# Fitting a minibinder to a DNA repair methyltransferase

The surface this binder covers combines a helix, neighbouring strands and an asparagine-rich loop, with leucines and isoleucines flanked by charged side chains. It belongs to methylated-DNA--protein-cysteine methyltransferase from a Christensenellaceae bacterium.

Target sequence: MSVDNLLITESPVGNILITAEEGFIIELDFVQNNYNCEHTKKLNKIGGQYEQPVLKQAHEWLYNYFEGKVQEIPPIKLQGTDFRMMVWELIKEIPYGKTKSYGELAKILAKRRGSAMSARAVGGAAGKNPIAIIVPCHRLVGANGKLVGFGGGIEKKRILLEIEREYSGR

Starting binder, 86 residues: PSAEELWEESLKRMREFAEENPENSPQMRILRFLLEKLEEYGEEYMGKEKELRELIIDVAEVILYYVKVPKEFAEFLKEAIKELRQ

This is the structural model for those sequences.
Amino acid sequence: MSVDNLLITESPVGNILITAEEGFIIELDFVQNNYNCEHTKKLNKIGGQYEQPVLKQAHEWLYNYFEGKVQEIPPIKLQGTDFRMMVWELIKEIPYGKTKSYGELAKILAKRRGSAMSARAVGGAAGKNPIAIIVPCHRLVGANGKLVGFGGGIEKKRILLEIEREYSGR
Amino acid sequence: PSAEELWEESLKRMREFAEENPENSPQMRILRFLLEKLEEYGEEYMGKEKELRELIIDVAEVILYYVKVPKEFAEFLKEAIKELRQ
């Protein structure tokens, strides 16, 4: 019988918590900046590490992401307001190694909805992203590429963008 | 206190903390996950003193590292670890 699942793994941007439900990744988020192999191993042991195959998929995807290998994302499940879902789906379309501004996304949404849309509202929805990196809100930037916010901190956002820039040979 | 008594008290304190902190933060996801495992595996390990002791110690150490808990709860966890390692 499958036990409800989480996994903590280290990464170049610190420890990452990944959770899954019913075969879908539902959360990817950042925990403490300090790596501690012993406590991470204990938590993963308690959880029966990789009992859901999707956690193994997410772990492999994340490892490959930091190695600059672009692969099909694992199964994810996003839940939120209709507006948040629209923003997150647009964010998913931003290609690896590219960025868009909050204003650019707001314009796209305004056209699709037939009503005005603010960059601030887009930023608010992006900040509620439950599955960081896989839903790549770090690829949203302010005017002229200015980094203005990220749930795990602007330094992590900078690192993610640098990795993508470095490996983006397309 | 016996391993079973510490197990029951640990569950009680973890449930109380989870109820007081309904947020869906990463640390609270870890705590609720550990609570579920402590209950499930602890029931399985009744009568298996070594396994139950190890489970409680591991859960307590992970909580102390990943979860910001109230001082009194942290003190309980530290004392439980100390007693169970004997």

Every structure and outcome here is a computer prediction, and no binding was measured. Each design edits the best binder so far, called the incumbent, and its edits carry forward only if it ranks better.

## Y66F

Problem. Binder Tyr66, in helix 3, touches target Ile8, Val31 and His39 and hydrogen-bonds to Thr40. Does removing its hydroxyl matter?

Solution. The design ranks about level with the incumbent. Phenylalanine loses the hydrogen bond but keeps the packing, adding target Asn33, Thr40 and Leu43. The hydroxyl appears dispensable.

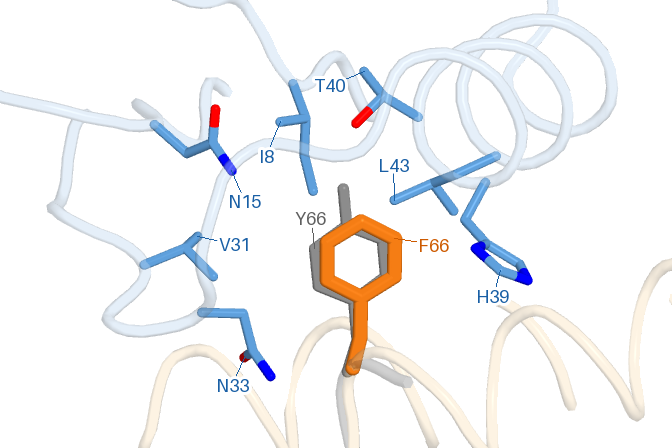
Y66F near target Ile8, His39 and Thr40, with the old side chain gray, the new one orange and target residues blue. Throughout, dashed lines are the polar contacts of just the one model drawn; the text goes by what most predictions agree on, which may be fewer bonds.

## Y65R and Y66S

Problem. Binder Tyr65, in helix 3, rests against target Asn36 and His39 and hydrogen-bonds to the Asn34 backbone, while its neighbour covers target Ile8 and Val31. Can arginine and serine replace these tyrosines?

Solution. Binding is predicted to weaken sharply, and the binder cannot be placed reliably. Losing both rings probably removes important packing, though neither edit is isolated.

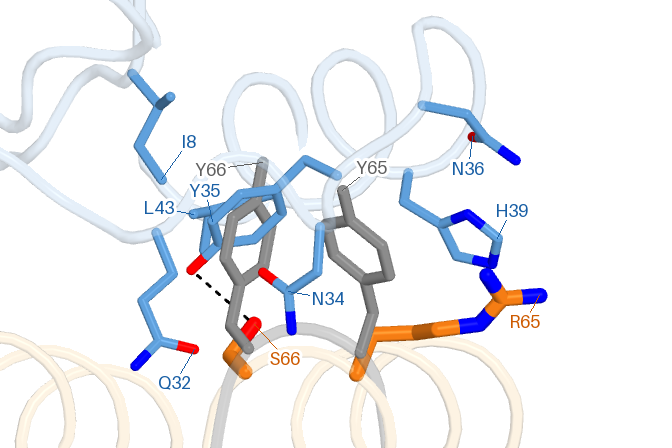
Y65R and Y66S with target Ile8, Asn34 and His39.

## R29F

Problem. In helix 2, binder Arg29 forms a salt bridge with target Glu27. How does phenylalanine fare?

Solution. It ranks worse. The ring touches target Met1, Val3 and Glu27, but this packing apparently cannot repay the lost charge pair.

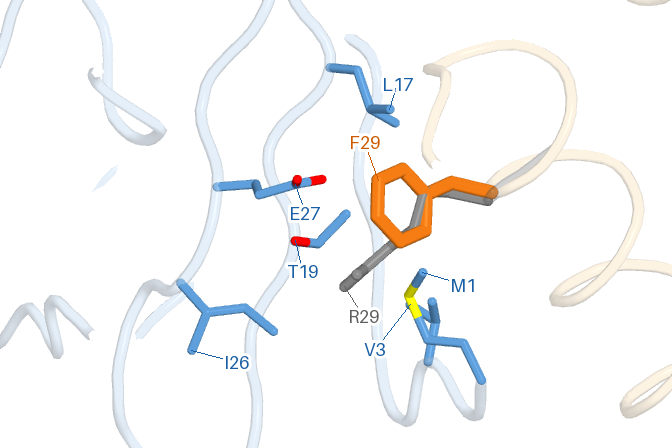
R29F beside target Met1, Val3 and Glu27.

## Y41F

Problem. Binder Tyr41, in helix 2, only grazes target Ile46. What happens without its hydroxyl?

Solution. Predicted binding is essentially unchanged. Phenylalanine brushes Ile46 just as lightly, suggesting that the hydroxyl contributes little in this incumbent.

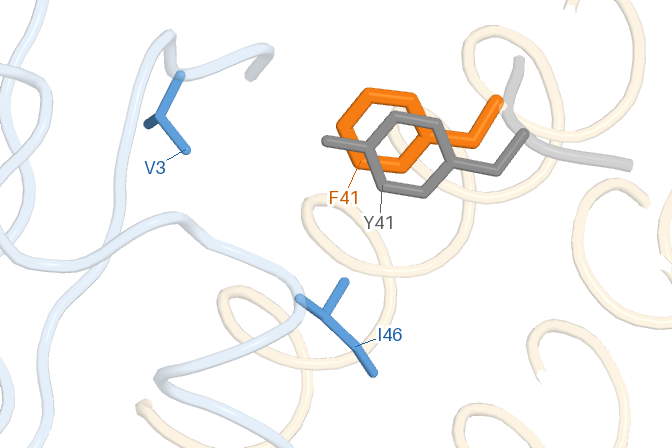
Y41F with target Val3 and Ile46.

## P26K and E61M

Problem. Binder Pro26, in helix 2, lies against target Asp29. Binder Glu61, in helix 3, pairs with target Lys42 but sits near the like-charged Glu38. What do lysine and methionine bring?

Solution. Together they are predicted to weaken binding. Lys26 gains a salt bridge to target Asp29, a hydrogen bond to the Phe30 backbone and contact with Leu17. Met61 merely touches target Lys42. Losing the original bridge, or proline's rigidity, may outweigh the gains.

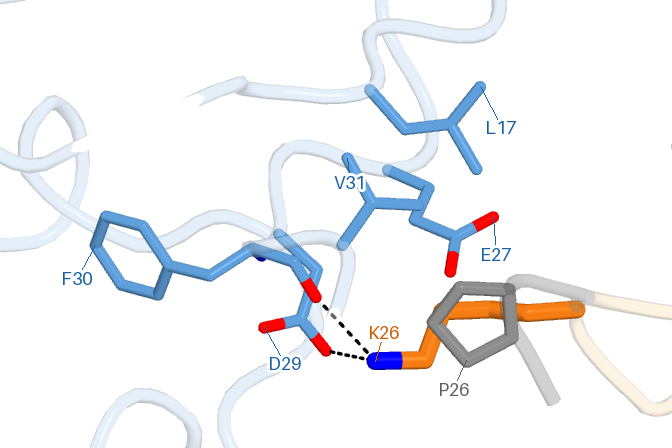
P26K near target Leu17, Asp29 and Phe30.

## K37Q and V62P

Problem. Binder Lys37, in helix 2, meets target Ile46, while binder Val62, in helix 3, sits on target Lys42 and Leu43. How do glutamine and proline compare?

Solution. The design ranks worse, with no dependable bound arrangement. Proline lacks the backbone hydrogen a helix needs and may distort helix 3, although K37Q could also contribute.

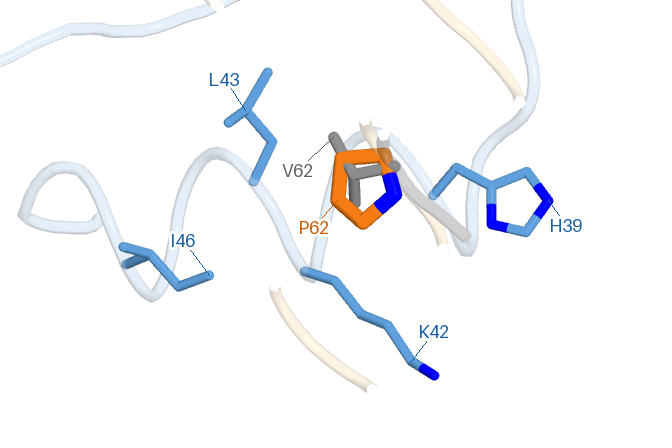
V62P beside target Lys42 and Leu43.

## V62I and Y65K

Problem. Binder Val62 contacts the target helix at Lys42 and Leu43, and binder Tyr65 meets target Asn34, Asn36 and His39. What follows from enlarging the first and charging the second?

Solution. The pair ranks far worse, and the binder's placement becomes uncertain. Isoleucine might crowd the helix, or lysine might be a poor substitute for the ring, but no reliable contacts settle this.

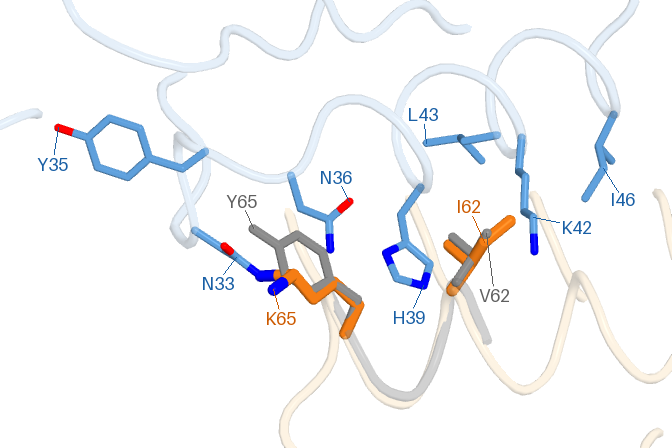
V62I and Y65K with target Asn36, His39, Lys42 and Leu43.

## K37L

Problem. Binder Lys37 leans on the hydrophobic target Ile46. Does leucine suit this spot?

Solution. The edit is predicted to weaken binding. Leucine keeps target Ile46 and adds Tyr50, so packing does not explain the result. The positive charge may matter near acidic target residues.

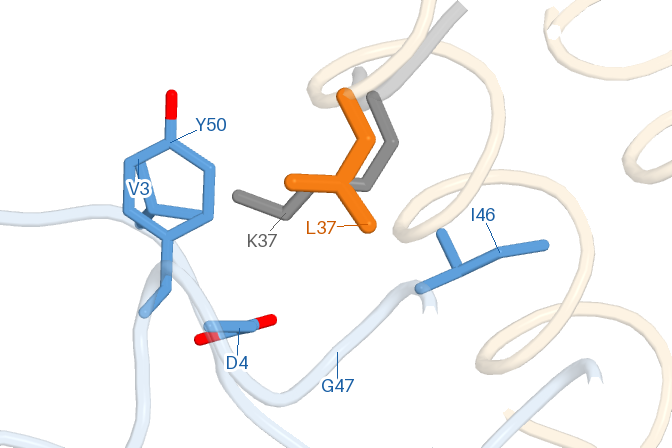
K37L near target Asp4, Ile46 and Tyr50.

## Y65T

Problem. Binder Tyr65 spans target Asn36 and His39 and bonds to the Asn34 backbone. What does the smaller threonine do?

Solution. The ranking barely moves, so tyrosine stays. Thr65 touches and hydrogen-bonds to target His39, and makes a backbone hydrogen bond with Asn33. These contacts, with added packing elsewhere, may compensate for the ring.

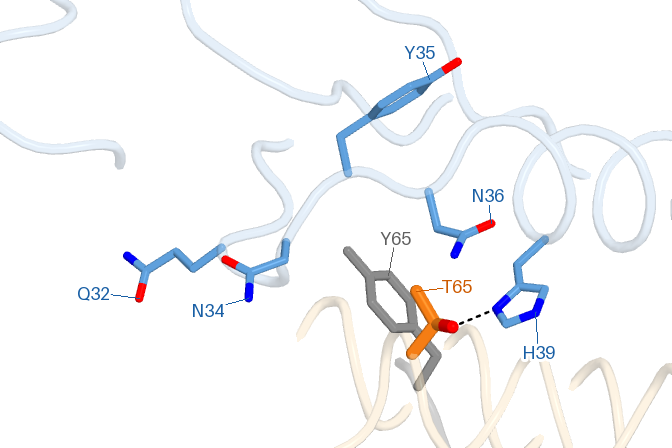
Y65T with target Asn34, Asn36 and His39.

## Y65Q

Problem. Can glutamine take over from binder Tyr65 against target Asn34, Asn36 and His39?

Solution. This design ranks worse. Glutamine retains those partners and adds a hydrogen bond to His39, so the contacts offer no explanation. One possibility is the cost of ordering a flexible side chain.

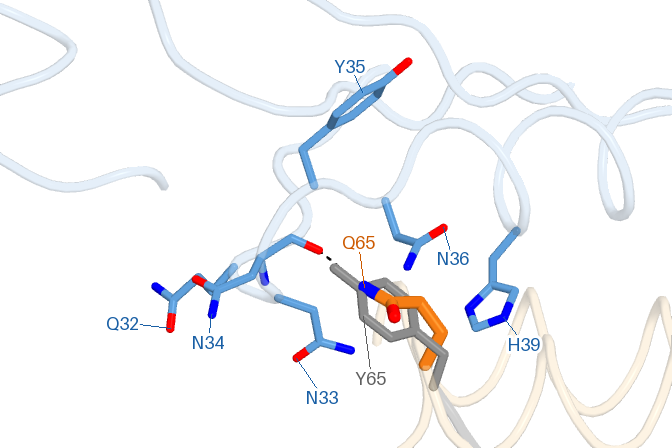
Y65Q beside target Asn34, Asn36 and His39.

## F33V

Problem. Binder Phe33, in helix 2, reaches target Asn5, Leu6, Leu43 and Gly47. What is the effect of shrinking it to valine?

Solution. The edit is predicted to strengthen binding, and this design becomes the incumbent. Valine touches only target Leu6, but binder Arg29 and Ile30 now reach target Leu17, and binder Lys37 forms a salt bridge with target Glu51. Less bulk probably lets helix 2 settle more snugly.

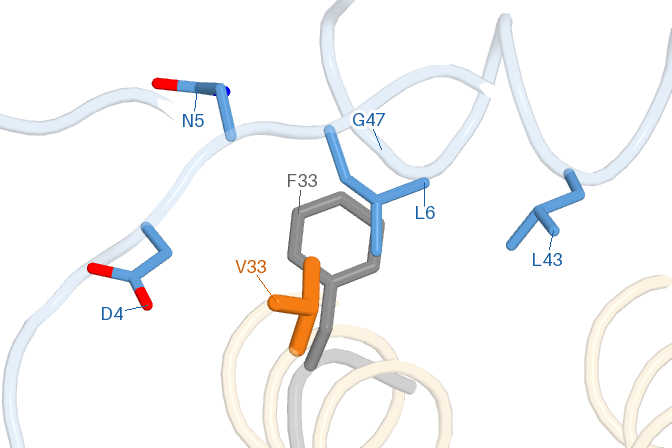
F33V near target Asn5, Leu6, Leu43 and Gly47.

## E43R

Problem. Binder Glu43, in helix 2, makes no lasting contact with the target. Does reversing its charge matter?

Solution. The design ranks better, and E43R joins F33V in the incumbent. Arginine finds no consistent target partner either, so contacts cannot explain the gain. Overall charge or interactions within the binder may be responsible.

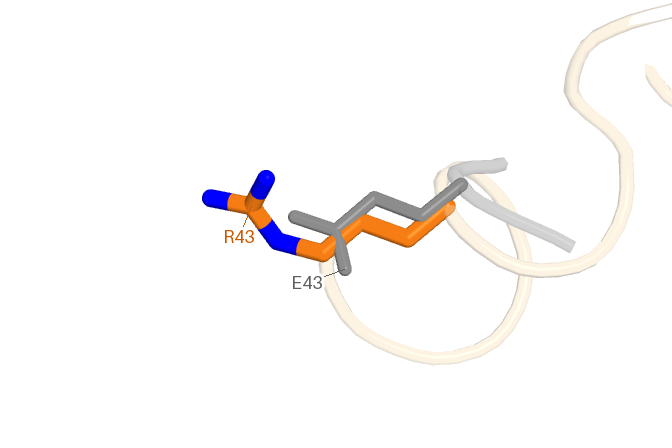
E43R, with no target residue near enough to draw.

## P26I and E61D

Problem. Binder Pro26 touches target Asp29, and binder Glu61 pairs with target Lys42. How do isoleucine and the shorter aspartate perform?

Solution. Predicted binding weakens greatly. Ile26 adds target Val31, while Asp61 keeps the bridge and hydrogen-bonds to target His39. However, binder Ile30 loses target Leu17, and binder Tyr66 loses target Val31. Either edit may disturb the surrounding fit.

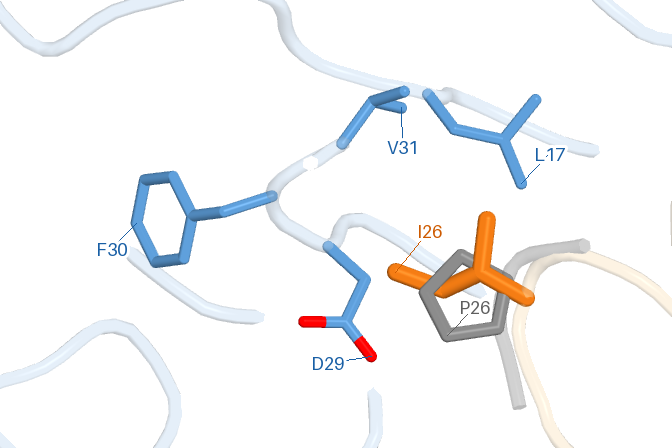
P26I with target Leu17, Asp29 and Val31.

## Y66F and P70N

Problem. Binder Tyr66 now touches target Ile8, Val31, Asn33, His39 and Leu43 and hydrogen-bonds to Thr40. Binder Pro70 lies in a loop with no regular target partner. What happens when both change?

Solution. The pair ranks better, and both edits enter the incumbent. Phe66 keeps target Ile8, Asn33, His39 and Leu43, while Asn70 gains no stable contact. Binder Glu61 is no longer close to target Glu38, perhaps easing repulsion. Y66F alone is neutral in the starting binder, but the background has changed, so neither edit can take the credit.

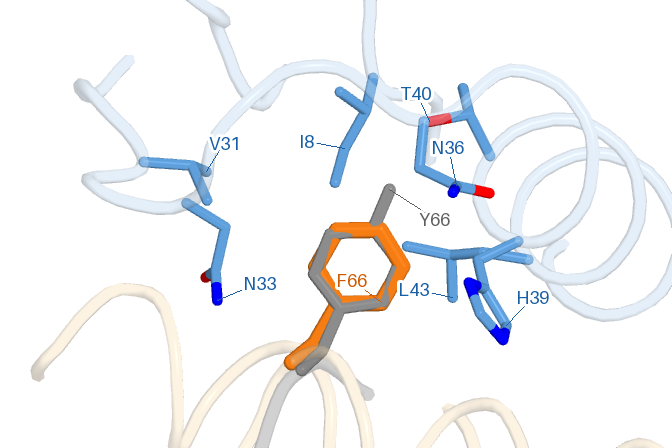
Y66F among target Ile8, Asn33, His39 and Leu43.

## E36S and Y65A

Problem. Binder Glu36, in helix 2, sits near the similarly charged target Asp4. Binder Tyr65 hydrogen-bonds with target Asn33 and Asn34 and covers Asn36 and His39. What does trimming both do?

Solution. It is predicted to weaken binding. Ser36 removes the like-charge pairing, but Ala65 keeps only target His39, and binder Phe66 trades target Asn33 for Tyr35 and Thr40. Lost loop contacts plausibly outweigh any electrostatic relief.

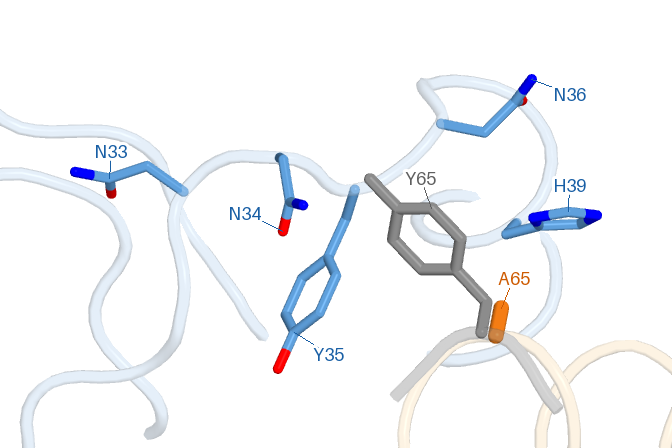
Y65A near target Asn33, Asn34, Asn36 and His39.

## Y65G

Problem. Binder Tyr65 still engages the target's asparagine loop and His39. How does glycine, with no side chain, compare?

Solution. It ranks far worse. Gly65 only skims target Tyr35 and His39, and the hydrogen bonds to the loop disappear. Glycine's flexibility may also destabilize helix 3.

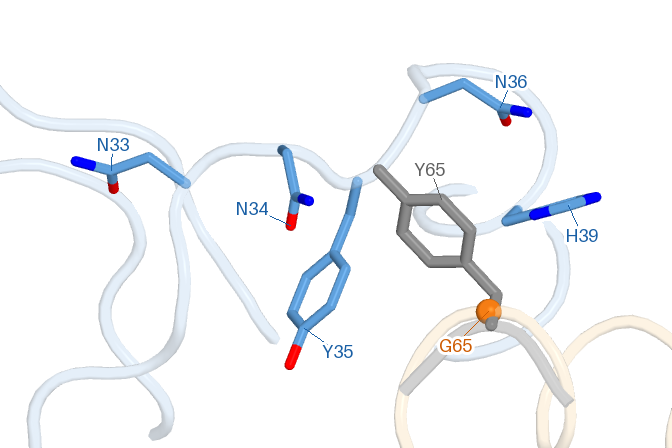
Y65G with target Asn34, Tyr35 and His39.

## S25N

Problem. Binder Ser25, in a loop, has no persistent target contact. Does asparagine change anything?

Solution. The design ranks about the same, so the incumbent stays. Asn25 likewise finds no lasting partner. Binder Arg29 gains target Thr19 and binder Phe66 gains target Thr40, apparently to little effect.

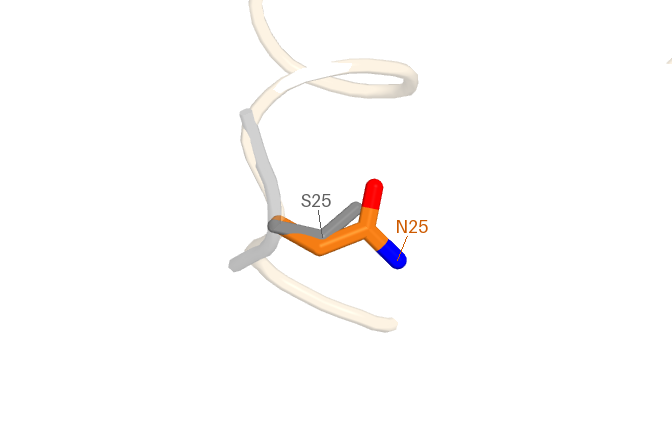
S25N, with no target residue close enough to show.

## The resulting binder

The best design carries F33V, E43R, Y66F and P70N. It ranks far better than the start, and its interface is predicted with confidence.

Final sequence: PSAEELWEESLKRMREFAEENPENSPQMRILRVLLEKLEEYGREYMGKEKELRELIIDVAEVILYFVKVNKEFAEFLKEAIKELRQ

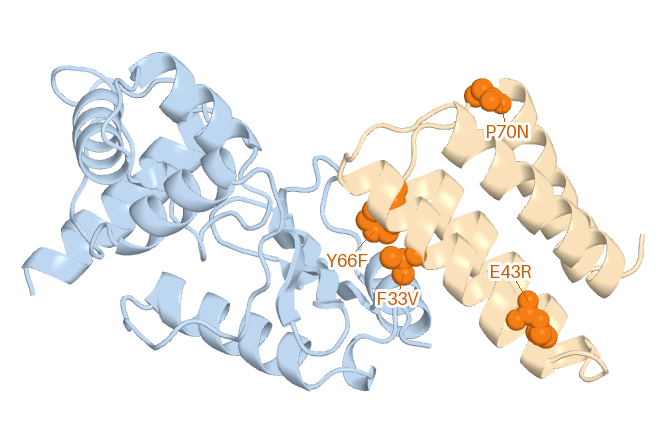
The final complex, with the target pale blue, the binder pale orange and the side chains that differ from the start as orange spheres.

## What this target wants

The predictions favor a hydrophobic centre built from binder helices 2 and 3. Binder Ile30, Val33, Leu34, Val59 and Val62 cover target Leu6, Leu17, Leu43 and Ile46, with compact valine preferred to phenylalanine at position 33. Either tyrosine or phenylalanine serves at binder position 66. Position 65 favors a side chain that engages the asparagine loop and target His39: tyrosine and threonine do comparably well, whereas glutamine falls short despite similar contacts.

Around this centre, the favored design pairs opposite charges: binder Arg29 with target Glu27, binder Lys37 with target Glu51, and binder Asp58 and Glu61 with target Lys42. Away from direct contact, arginine is preferred to glutamate at binder position 43.

The predictions discourage phenylalanine at binder position 29, leucine at 37 and especially glycine at 65. Replacing Pro26, Glu61 or Val62, or placing a positive charge at 65, also looks risky, though that evidence comes only from paired edits. Extra contacts at one residue are a poor guide to predicted binding unless the surrounding interface also fits.